User: Which surface of the target does this nanobody cover?
The target is an acyltransferase from Gammaproteobacteria: MIGFFNQCLLKLKLFTKFRNKIHVGKNTFIHKNPTLIVRTTEKGKGLFIHDGVYIGREVNIHTASKIVISKNCVISDYVYISSMAHGIDPGKGPILSQQDTDKGEIVLGENVFVGFNAKILPGVILGDWTIVGAGAVVTKSFPGFCIVAGNPAKVIKKYNHDLHQWETNDVN
The starting nanobody is: EVQLVESGGGLVQAGGSLRLSCAASGSISSLYIMGWYRQAPGKQRVVVASIVTDENIFYSNSVKGRFTISRDNAKNTVYLQMNSLKPEDTAVYYCWLLPARATKYWGQGTQVTVSS

Predicted complex (target, then binder):
Amino acid sequence: MIGFFNQCLLKLKLFTKFRNKIHVGKNTFIHKNPTLIVRTTEKGKGLFIHDGVYIGREVNIHTASKIVISKNCVISDYVYISSMAHGIDPGKGPILSQQDTDKGEIVLGENVFVGFNAKILPGVILGDWTIVGAGAVVTKSFPGFCIVAGNPAKVIKKYNHDLHQWETNDVN
Amino acid sequence: EVQLVESGGGLVQAGGSLRLSCAASGSISSLYIMGWYRQAPGKQRVVVASIVTDENIFYSNSVKGRFTISRDNAKNTVYLQMNSLKPEDTAVYYCWLLPARATKYWGQGTQVTVSS
Repeated sequence: MIGFFNQCLLKLKLFTKFRNKIHVGKNTFIHKNPTLIVRTTEKGKGLFIHDGVYIGREVNIHTASKIVISKNCVISDYVYISSMAHGIDPGKGPILSQQDTDKGEIVLGENVFVGFNAKILPGVILGDWTIVGAGAVVTKSFPGFCIVAGNPAKVIKKYNHDLHQWETNDVN
Repeated sequence: EVQLVESGGGLVQAGGSLRLSCAASGSISSLYIMGWYRQAPGKQRVVVASIVTDENIFYSNSVKGRFTISRDNAKNTVYLQMNSLKPEDTAVYYCWLLPARATKYWGQGTQVTVSS
């Protein structure tokens, strides 16, 4: 756990390097060795990390299109989140010469848990209380109140509000 | 900025049906989730249904099989078809939209009352 002084130094370093590009909310903790890159040319802030978020060790967030991490999310160690959606049309020349698509935005709803070493790919929106299993590769959006796992990630449980428990998803 | 306008609430007999609508207007990104929460008297607001696309839908267990959520992307409108209504479905139903912005947008709510 990083002490209060080390958290202040980390937040100051982030403010200095990306001061107009990153928002960090109250009571948010960022652990050791973050890679927080903002490459967007768009006006204003590109990465929003809201209140009460925990970001684990060695987390890598590459922001091109906007990324929003809503309140009380938990991002475990070694998670990769990228909104960078390169153009991949063979008819438009080399990949690095193509413009990024504008469909790369990422939104994590409130209380989203992203498990150890999971990947969140461009254009994904996760509704509140989406639980991403360790090592999952999330390539599509989920409406919330579900547990997703695997590569590509699929729903493996849905929350039962009447019984207050997670139930196995019958269709997989 | 986004505004949500809900409609379709009202009083209905048990076993009846209602269709709620929620139209979103304003500056809306190409990717969003819409859905419904409800709040019964003296209780906390709880999820009813969410939709990302027609293929990615969540229903709470209490409404599964009776309620159907759908959306009209051309109108940025979400619908909640409520069939086989029960007195315990009585609540204020709130539309919400989760955009690329920091917080959800909420409608003002529409009252649904199911008489026994």

Expert: It covers a patch of strands and loops, largely hydrophobic but with charged residues nearby. With each chain numbered sequentially, the binder's Leu31 and Ile33 (CDR1) and Leu98 (CDR3) gather on target Ile125. Its Val52 and Phe58 (CDR2) and framework Val47 cover the target loop from Phe142 to Phe145, while its Lys104 (CDR3) pairs with target Glu110 and Asp128. All structures and binding outcomes here are computed, and none has experimental support. Each candidate is compared with the parent, the best design so far.

User: How would Phe58→Arg + Leu98→Val change the interaction with the target?

Expert: It is predicted to weaken it greatly, leaving no reliable pose. In the parent, Phe58 lies against target Pro143, Phe145 and His161, and Leu98 against target Val107 and Ile125. Adding charge to one patch while shortening a side chain at the other probably undermines both.

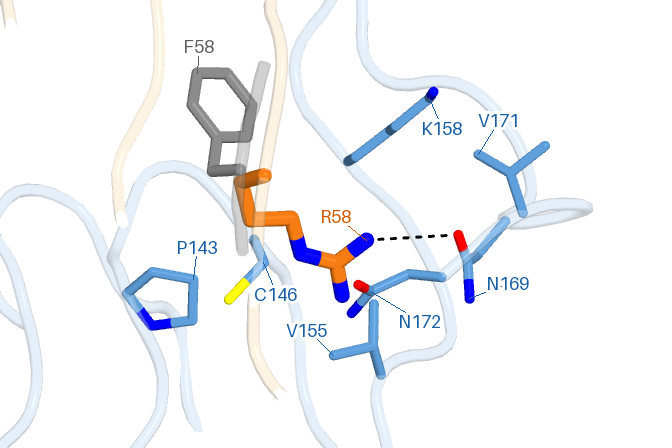
Phe58→Arg near target Pro143 and Lys158, with the old side chain gray, the new one orange and target residues blue. Only one of the repeated predictions is pictured each time, with dashes for its possible hydrogen bonds; the text goes by what most predictions agree on, which may be fewer bonds.

User: What consequence does Leu98→Asn + Ala100→Asn have for binding?

Expert: Predicted binding becomes much weaker, and the placement is uncertain. Ala100 in CDR3 only grazes the target, so the likelier cause is putting a polar amide where Leu98 meets the nonpolar target Val107 and Ile125.

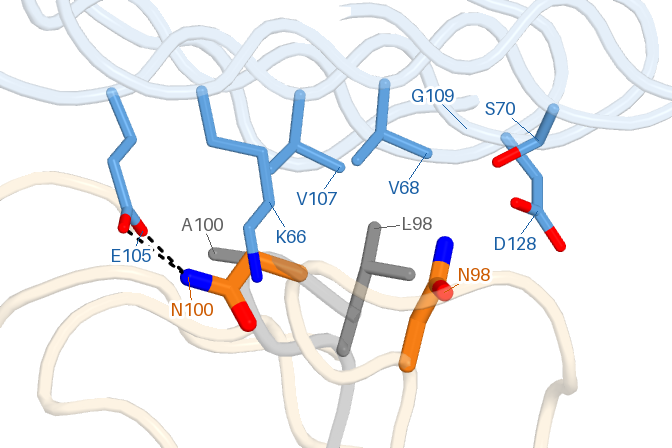
Leu98→Asn + Ala100→Asn near target Val68, Glu105 and Val107.

User: Does the Leu31→Ile + Leu98→Val variant show enhanced affinity over the parent?

Expert: No, predicted affinity is diminished, with no dependable pose. Both leucines rest on target Ile125. Their replacements stay hydrophobic but branch closer to the backbone, which suggests that shape and reach matter too.

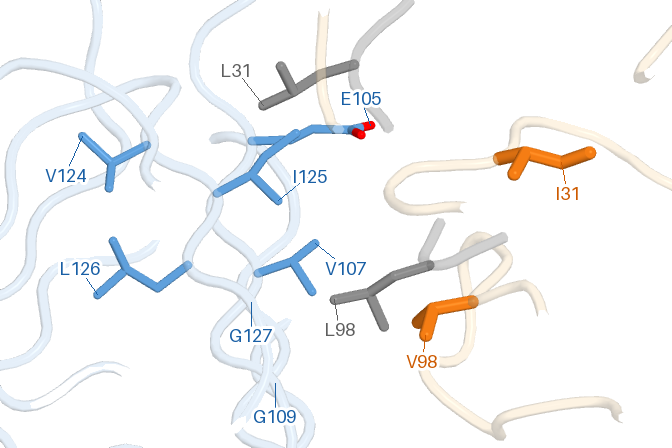
Leu31→Ile + Leu98→Val around target Val107 and Ile125.

User: How would Val52→Gly + Ala102→Leu affect the interaction?

Expert: It is expected to weaken it severely, and no convincing pose emerges. Glycine removes the side chain covering target Phe142 and Pro143, while leucine may crowd the spot where Ala102 in CDR3 meets target His50.

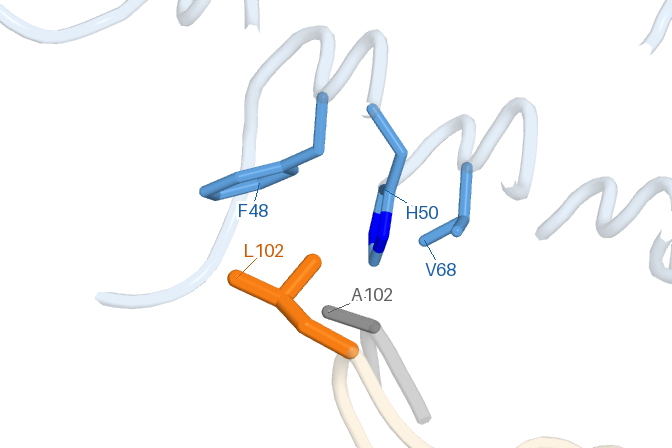
Ala102→Leu beside target Phe48, His50 and Val68.

User: What does Arg101→Ser + Lys104→Arg do to binding?

Expert: Predicted binding becomes stronger, so this candidate is the new parent. In CDR3, Arg101 brushes target Val68, and serine brushes target Lys66 instead. Arg104 keeps the salt bridge to target Asp128 but drops the one to Glu110. The contacts don't explain the gain, though arginine's broad charged group generally pairs well with a carboxylate.

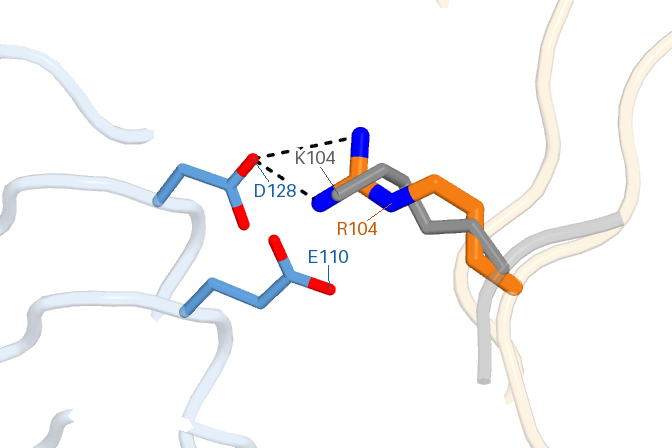
Lys104→Arg with target Glu110 and Asp128.

User: Does Leu31→Asn + Ala100→Lys improve affinity over that parent?

Expert: Yes, predicted affinity is greatly enhanced, and both mutations carry forward. Position 31 trades packing on target Ile125 for a hydrogen bond to the target's Gly123 backbone. Where alanine hardly reaches, Lys100 lies along target Glu105 and Ile125 and hydrogen-bonds to the target's Lys103 backbone. Elsewhere, binder Ile33 gains target Pro143, and the backbone of binder Ile57 bonds to target Lys158. Either mutation, or both, could drive the gain.

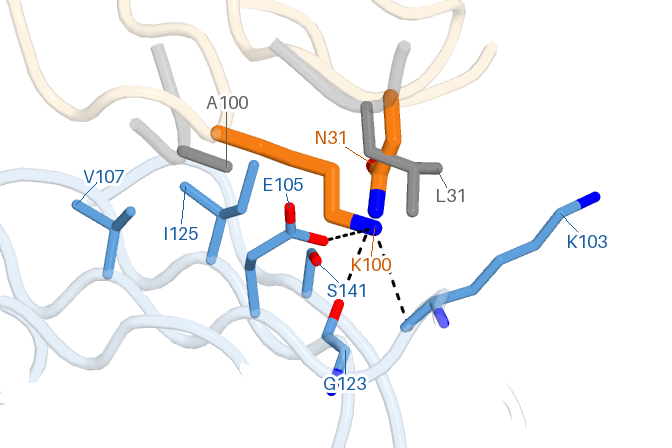
Leu31→Asn + Ala100→Lys among target Lys103, Glu105, Gly123 and Ile125.

User: How would Leu98→Met + Ala102→Pro change the interaction?

Expert: It is predicted to weaken it. Met98 keeps leucine's partners and adds target Gly127, while position 102 shifts from target Val68 and Val107 to His50 and Val68. Binder Lys100 gains other contacts but loses its bond to target Lys103. Rigid proline may reshape CDR3, or flexible methionine may fit less snugly.

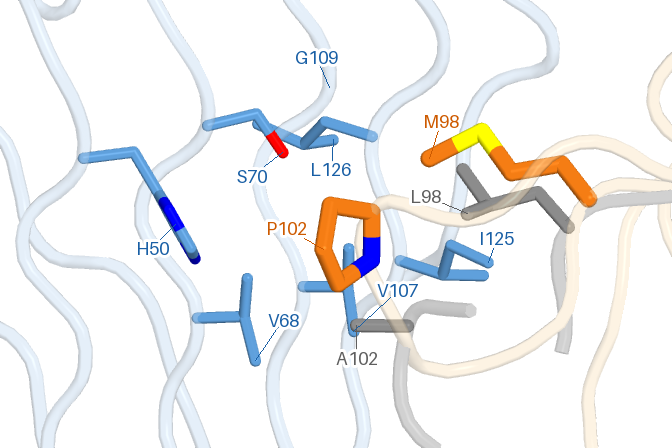
Leu98→Met + Ala102→Pro near target His50, Val68, Val107 and Ile125.

User: What follows for binding from Lys100→Ile + Arg104→Lys?

Expert: Computed binding becomes weaker. Ile100 packs against target Glu105, Val107 and Ile125, but its side chain can neither hydrogen-bond to the target's Lys103 backbone nor complement the acidic Glu105. Lys104 still pairs with target Asp128, so the lost charge at 100 is a plausible cause, though not an isolated one.

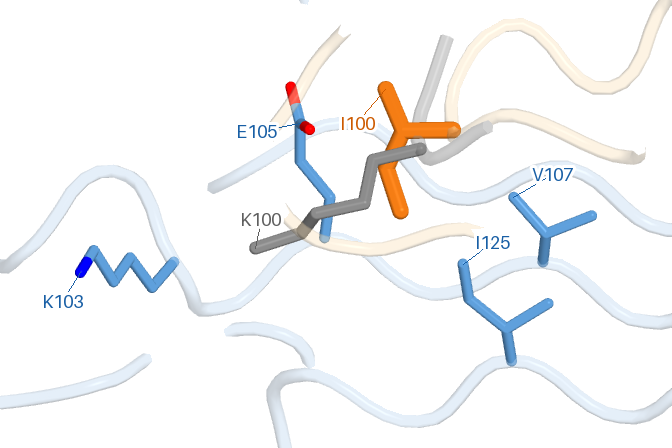
Lys100→Ile beside target Lys103, Glu105, Val107 and Ile125.

User: Is affinity enhanced in the Tyr32→Phe + Phe58→Ile variant?

Expert: No, modelled affinity is diminished. Either ring at 32, in CDR1, only skims target Ile125. Ile58 keeps target Pro143 and Lys158 but loses Phe145 and His161, suggesting that this patch needs the breadth of an aromatic ring.

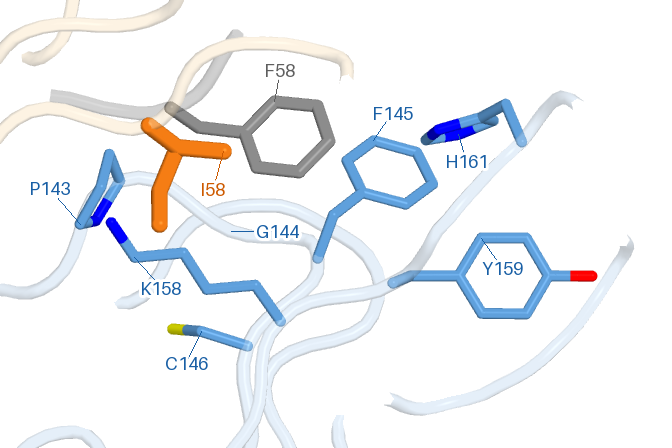
Phe58→Ile facing target Pro143, Phe145, Lys158 and His161.

User: How would Val52→Met + Pro99→Ile alter the interaction?

Expert: It is predicted to weaken it sharply. Met52 still covers target Ser141, Phe142 and Pro143, and position 99 in CDR3 remains peripheral. Yet the binder loses the Ile57 bond to target Lys158, the Phe58 contact with target His161 and the Lys100 bond to target Lys103, while its Asn61 gains a bond to target Glu167. Extra length at 52 or losing proline's rigidity may shift the whole fit.

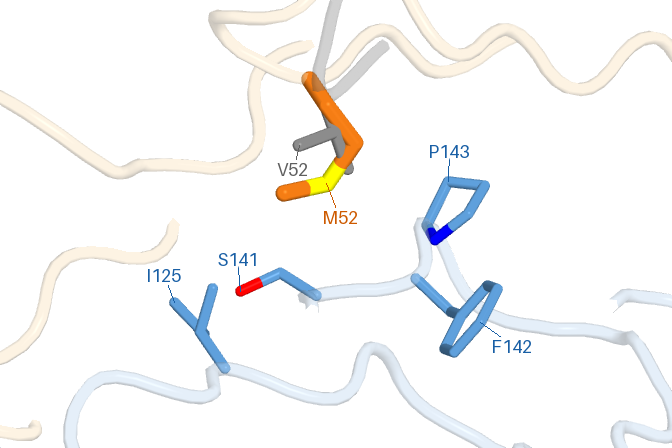
Val52→Met against target Ser141, Phe142 and Pro143.

User: What consequence does Ser50→Tyr + Pro99→Ile have?

Expert: Predicted binding becomes far weaker, without a trustworthy pose. The binder's Ser50, in CDR2, hydrogen-bonds to the target's Pro143 backbone, and tyrosine is probably too large for such a close approach. Pro99→Ile appears in both of these candidates, so it may share the blame.

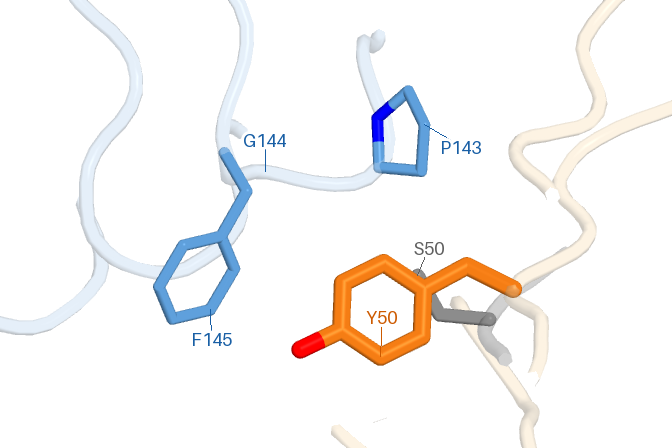
Ser50→Tyr beside target Pro143, Gly144 and Phe145.

User: Does Asn56→Thr + Ala102→Val give higher affinity than the parent?

Expert: No, predicted affinity is much diminished. Asn56 in CDR2 bonds to the target's Ser141 backbone and rests on Phe142, whereas threonine bonds to target Lys140 and rests on Pro143. Val102 leaves target Val68 and Val107 for Phe48, and binder Ile57 loses its bond to target Lys158. Both loops appear to be displaced.

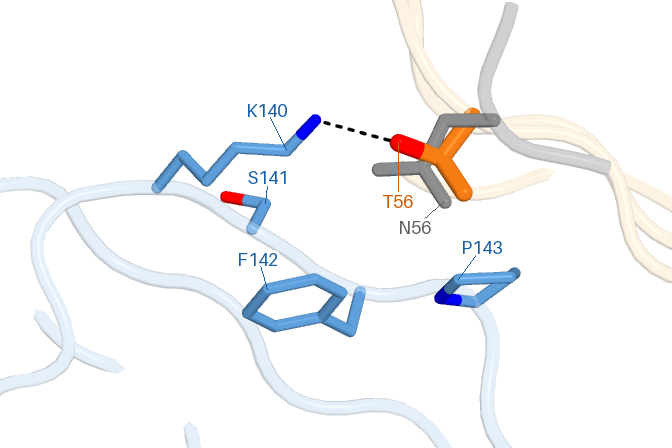
Asn56→Thr along target Lys140, Ser141, Phe142 and Pro143.

User: How would Asn56→Gln + Lys100→Arg change the interaction?

Expert: It likely wouldn't change it, according to the prediction, and the parent stays. Gln56 keeps target Phe142 but loses the bond to Ser141. Arg100 gives up target Lys103 and Ile125 but forms a salt bridge with Glu105. The changes may offset each other, or both conservative swaps may simply be tolerated.

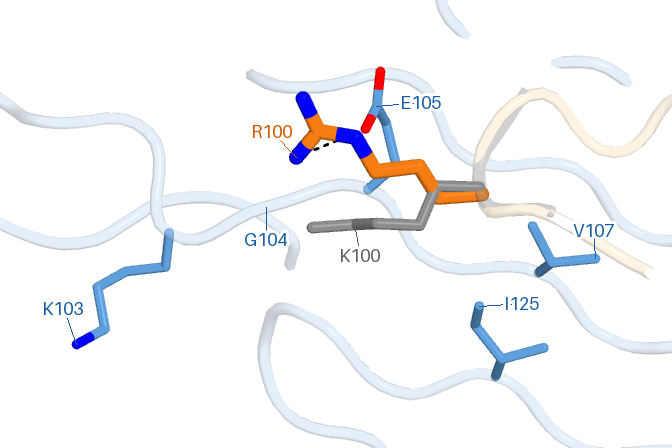
Lys100→Arg near target Lys103, Glu105 and Ile125.

User: What happens to binding with Ser50→Lys + Asn56→Trp?

Expert: Predicted binding becomes much weaker, and the binder has no well-defined position. The parent's two small polar side chains bond to the target backbone at Pro143 and Ser141. A long cation and a bulky ring probably cannot fit so close to that loop.

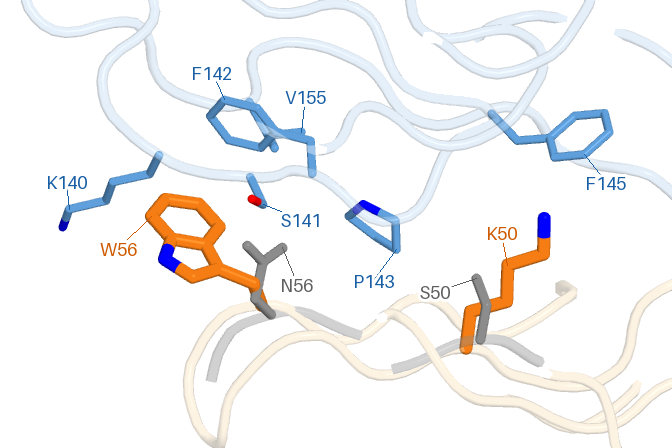
Ser50→Lys + Asn56→Trp around target Ser141, Phe142, Pro143 and Phe145.

User: Does the Tyr32→Trp + Ala102→Gly variant have enhanced affinity?

Expert: Yes, predicted affinity is enhanced, making this the parent. Trp32 only skims target Ile125, as tyrosine does, and Gly102 has less contact with target Val68 and Val107 than alanine. Binder Lys100 also loses its Lys103 bond and Ile125 packing on the target. The contacts offer no explanation, although glycine might let CDR3 settle with less strain.

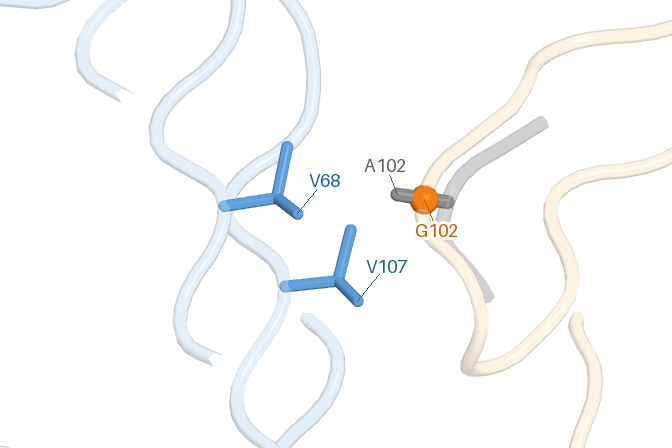
Ala102→Gly next to target Val68 and Val107.

User: How would Leu98→Ala + Gly102→Leu affect the interaction?

Expert: It is expected to weaken it greatly, with no credible pose. Alanine removes most of the side chain that covers target Val107 and Ile125, while leucine adds bulk beside target Val68 and Val107. A cavity at one position and crowding at the other would fit the earlier candidates.

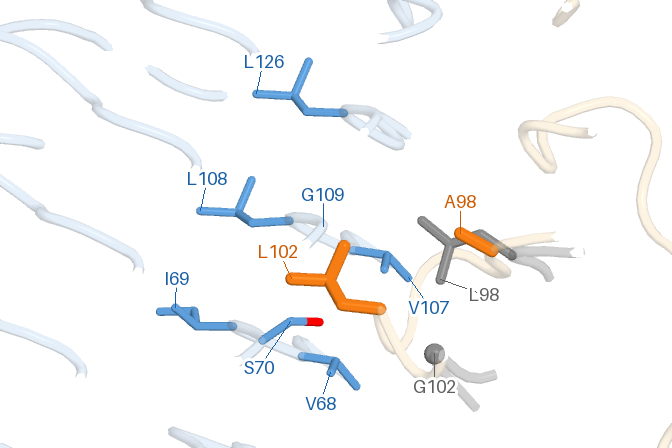
Leu98→Ala + Gly102→Leu overlaid on the parent's pose, near target Val68 and Val107.

User: What effect does Ile57→Met + Arg104→Lys have on binding?

Expert: Computed binding becomes weaker, though the contacts barely change. Either residue at 57, in CDR2, lightly touches target Pro143 and Lys158, and Lys104 keeps the bridge to target Asp128. Both returns to lysine accompany a decline, hinting that arginine suits this position, but neither tests it alone.

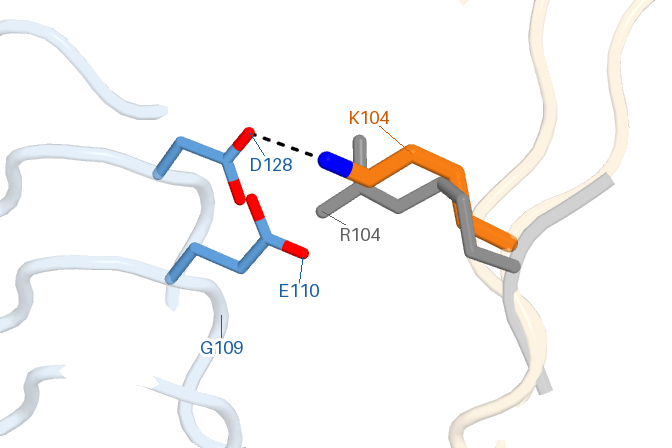
Arg104→Lys near target Glu110 and Asp128.

User: Does Ser50→Thr + Val52→Tyr raise affinity over the parent?

Expert: No, predicted affinity is greatly diminished. Thr50 preserves the bond to the target's Pro143 backbone. Tyr52 reaches target Ile125 and hydrogen-bonds to Ser141, but abandons Phe142 and Pro143. The new bond probably cannot replace valine's compact hydrophobic fit.

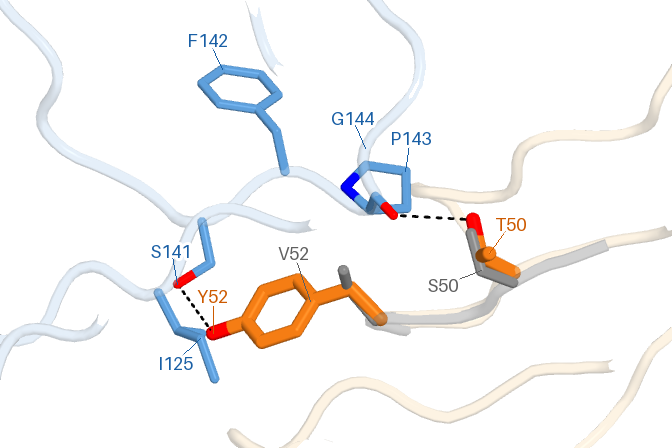
Ser50→Thr + Val52→Tyr near target Ile125, Ser141, Phe142 and Pro143.

User: Which design comes out best overall?

Expert: The one carrying Leu31→Asn + Tyr32→Trp + Ala100→Lys + Arg101→Ser + Ala102→Gly + Lys104→Arg, which has a confidently modelled interface and is predicted to bind far better than the start: EVQLVESGGGLVQAGGSLRLSCAASGSISSNWIMGWYRQAPGKQRVVVASIVTDENIFYSNSVKGRFTISRDNAKNTVYLQMNSLKPEDTAVYYCWLLPKSGTRYWGQGTQVTVSS

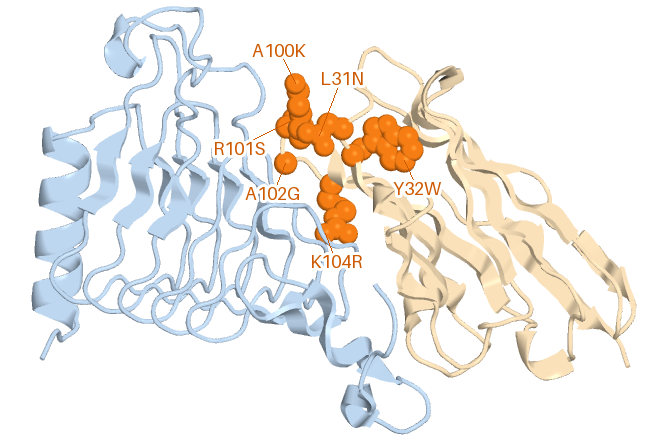
The whole final complex, with the target pale blue, the binder pale orange and side chains that differ from the start as orange spheres.

User: So what does this target want from a binder?

Expert: The predictions favor close-fitting hydrophobic contacts on two patches. On one, the binder's Leu98 covers target Val107 and Ile125, with Ile33 spanning Ile125 and Pro143. On the other, the target loop from Ser141 to Phe145 takes a compact Val52 and an aromatic Phe58, supported by Val47. The binder's small polar Ser50 and Asn56 bond to that loop's backbone, and its framework Asn61 and Ser62 meet target Asn160 and Asp162.

Around those patches, the predictions favor positive side chains facing acids: lysine or possibly arginine at 100 for target Glu105, and arginine at 104 for target Asp128. Small residues suit 101 and 102, with the Ser101 backbone bonding to target Lys66. Asn31 and Trp32 belong to improved candidates but have no clear contact role in the final model.

The changes to avoid appear to be replacing Leu98, Val52, Phe58 or Pro99, putting large side chains at 50, and going beyond alanine in size at 102. Because every candidate changes two positions, these preferences remain inferences from pairs.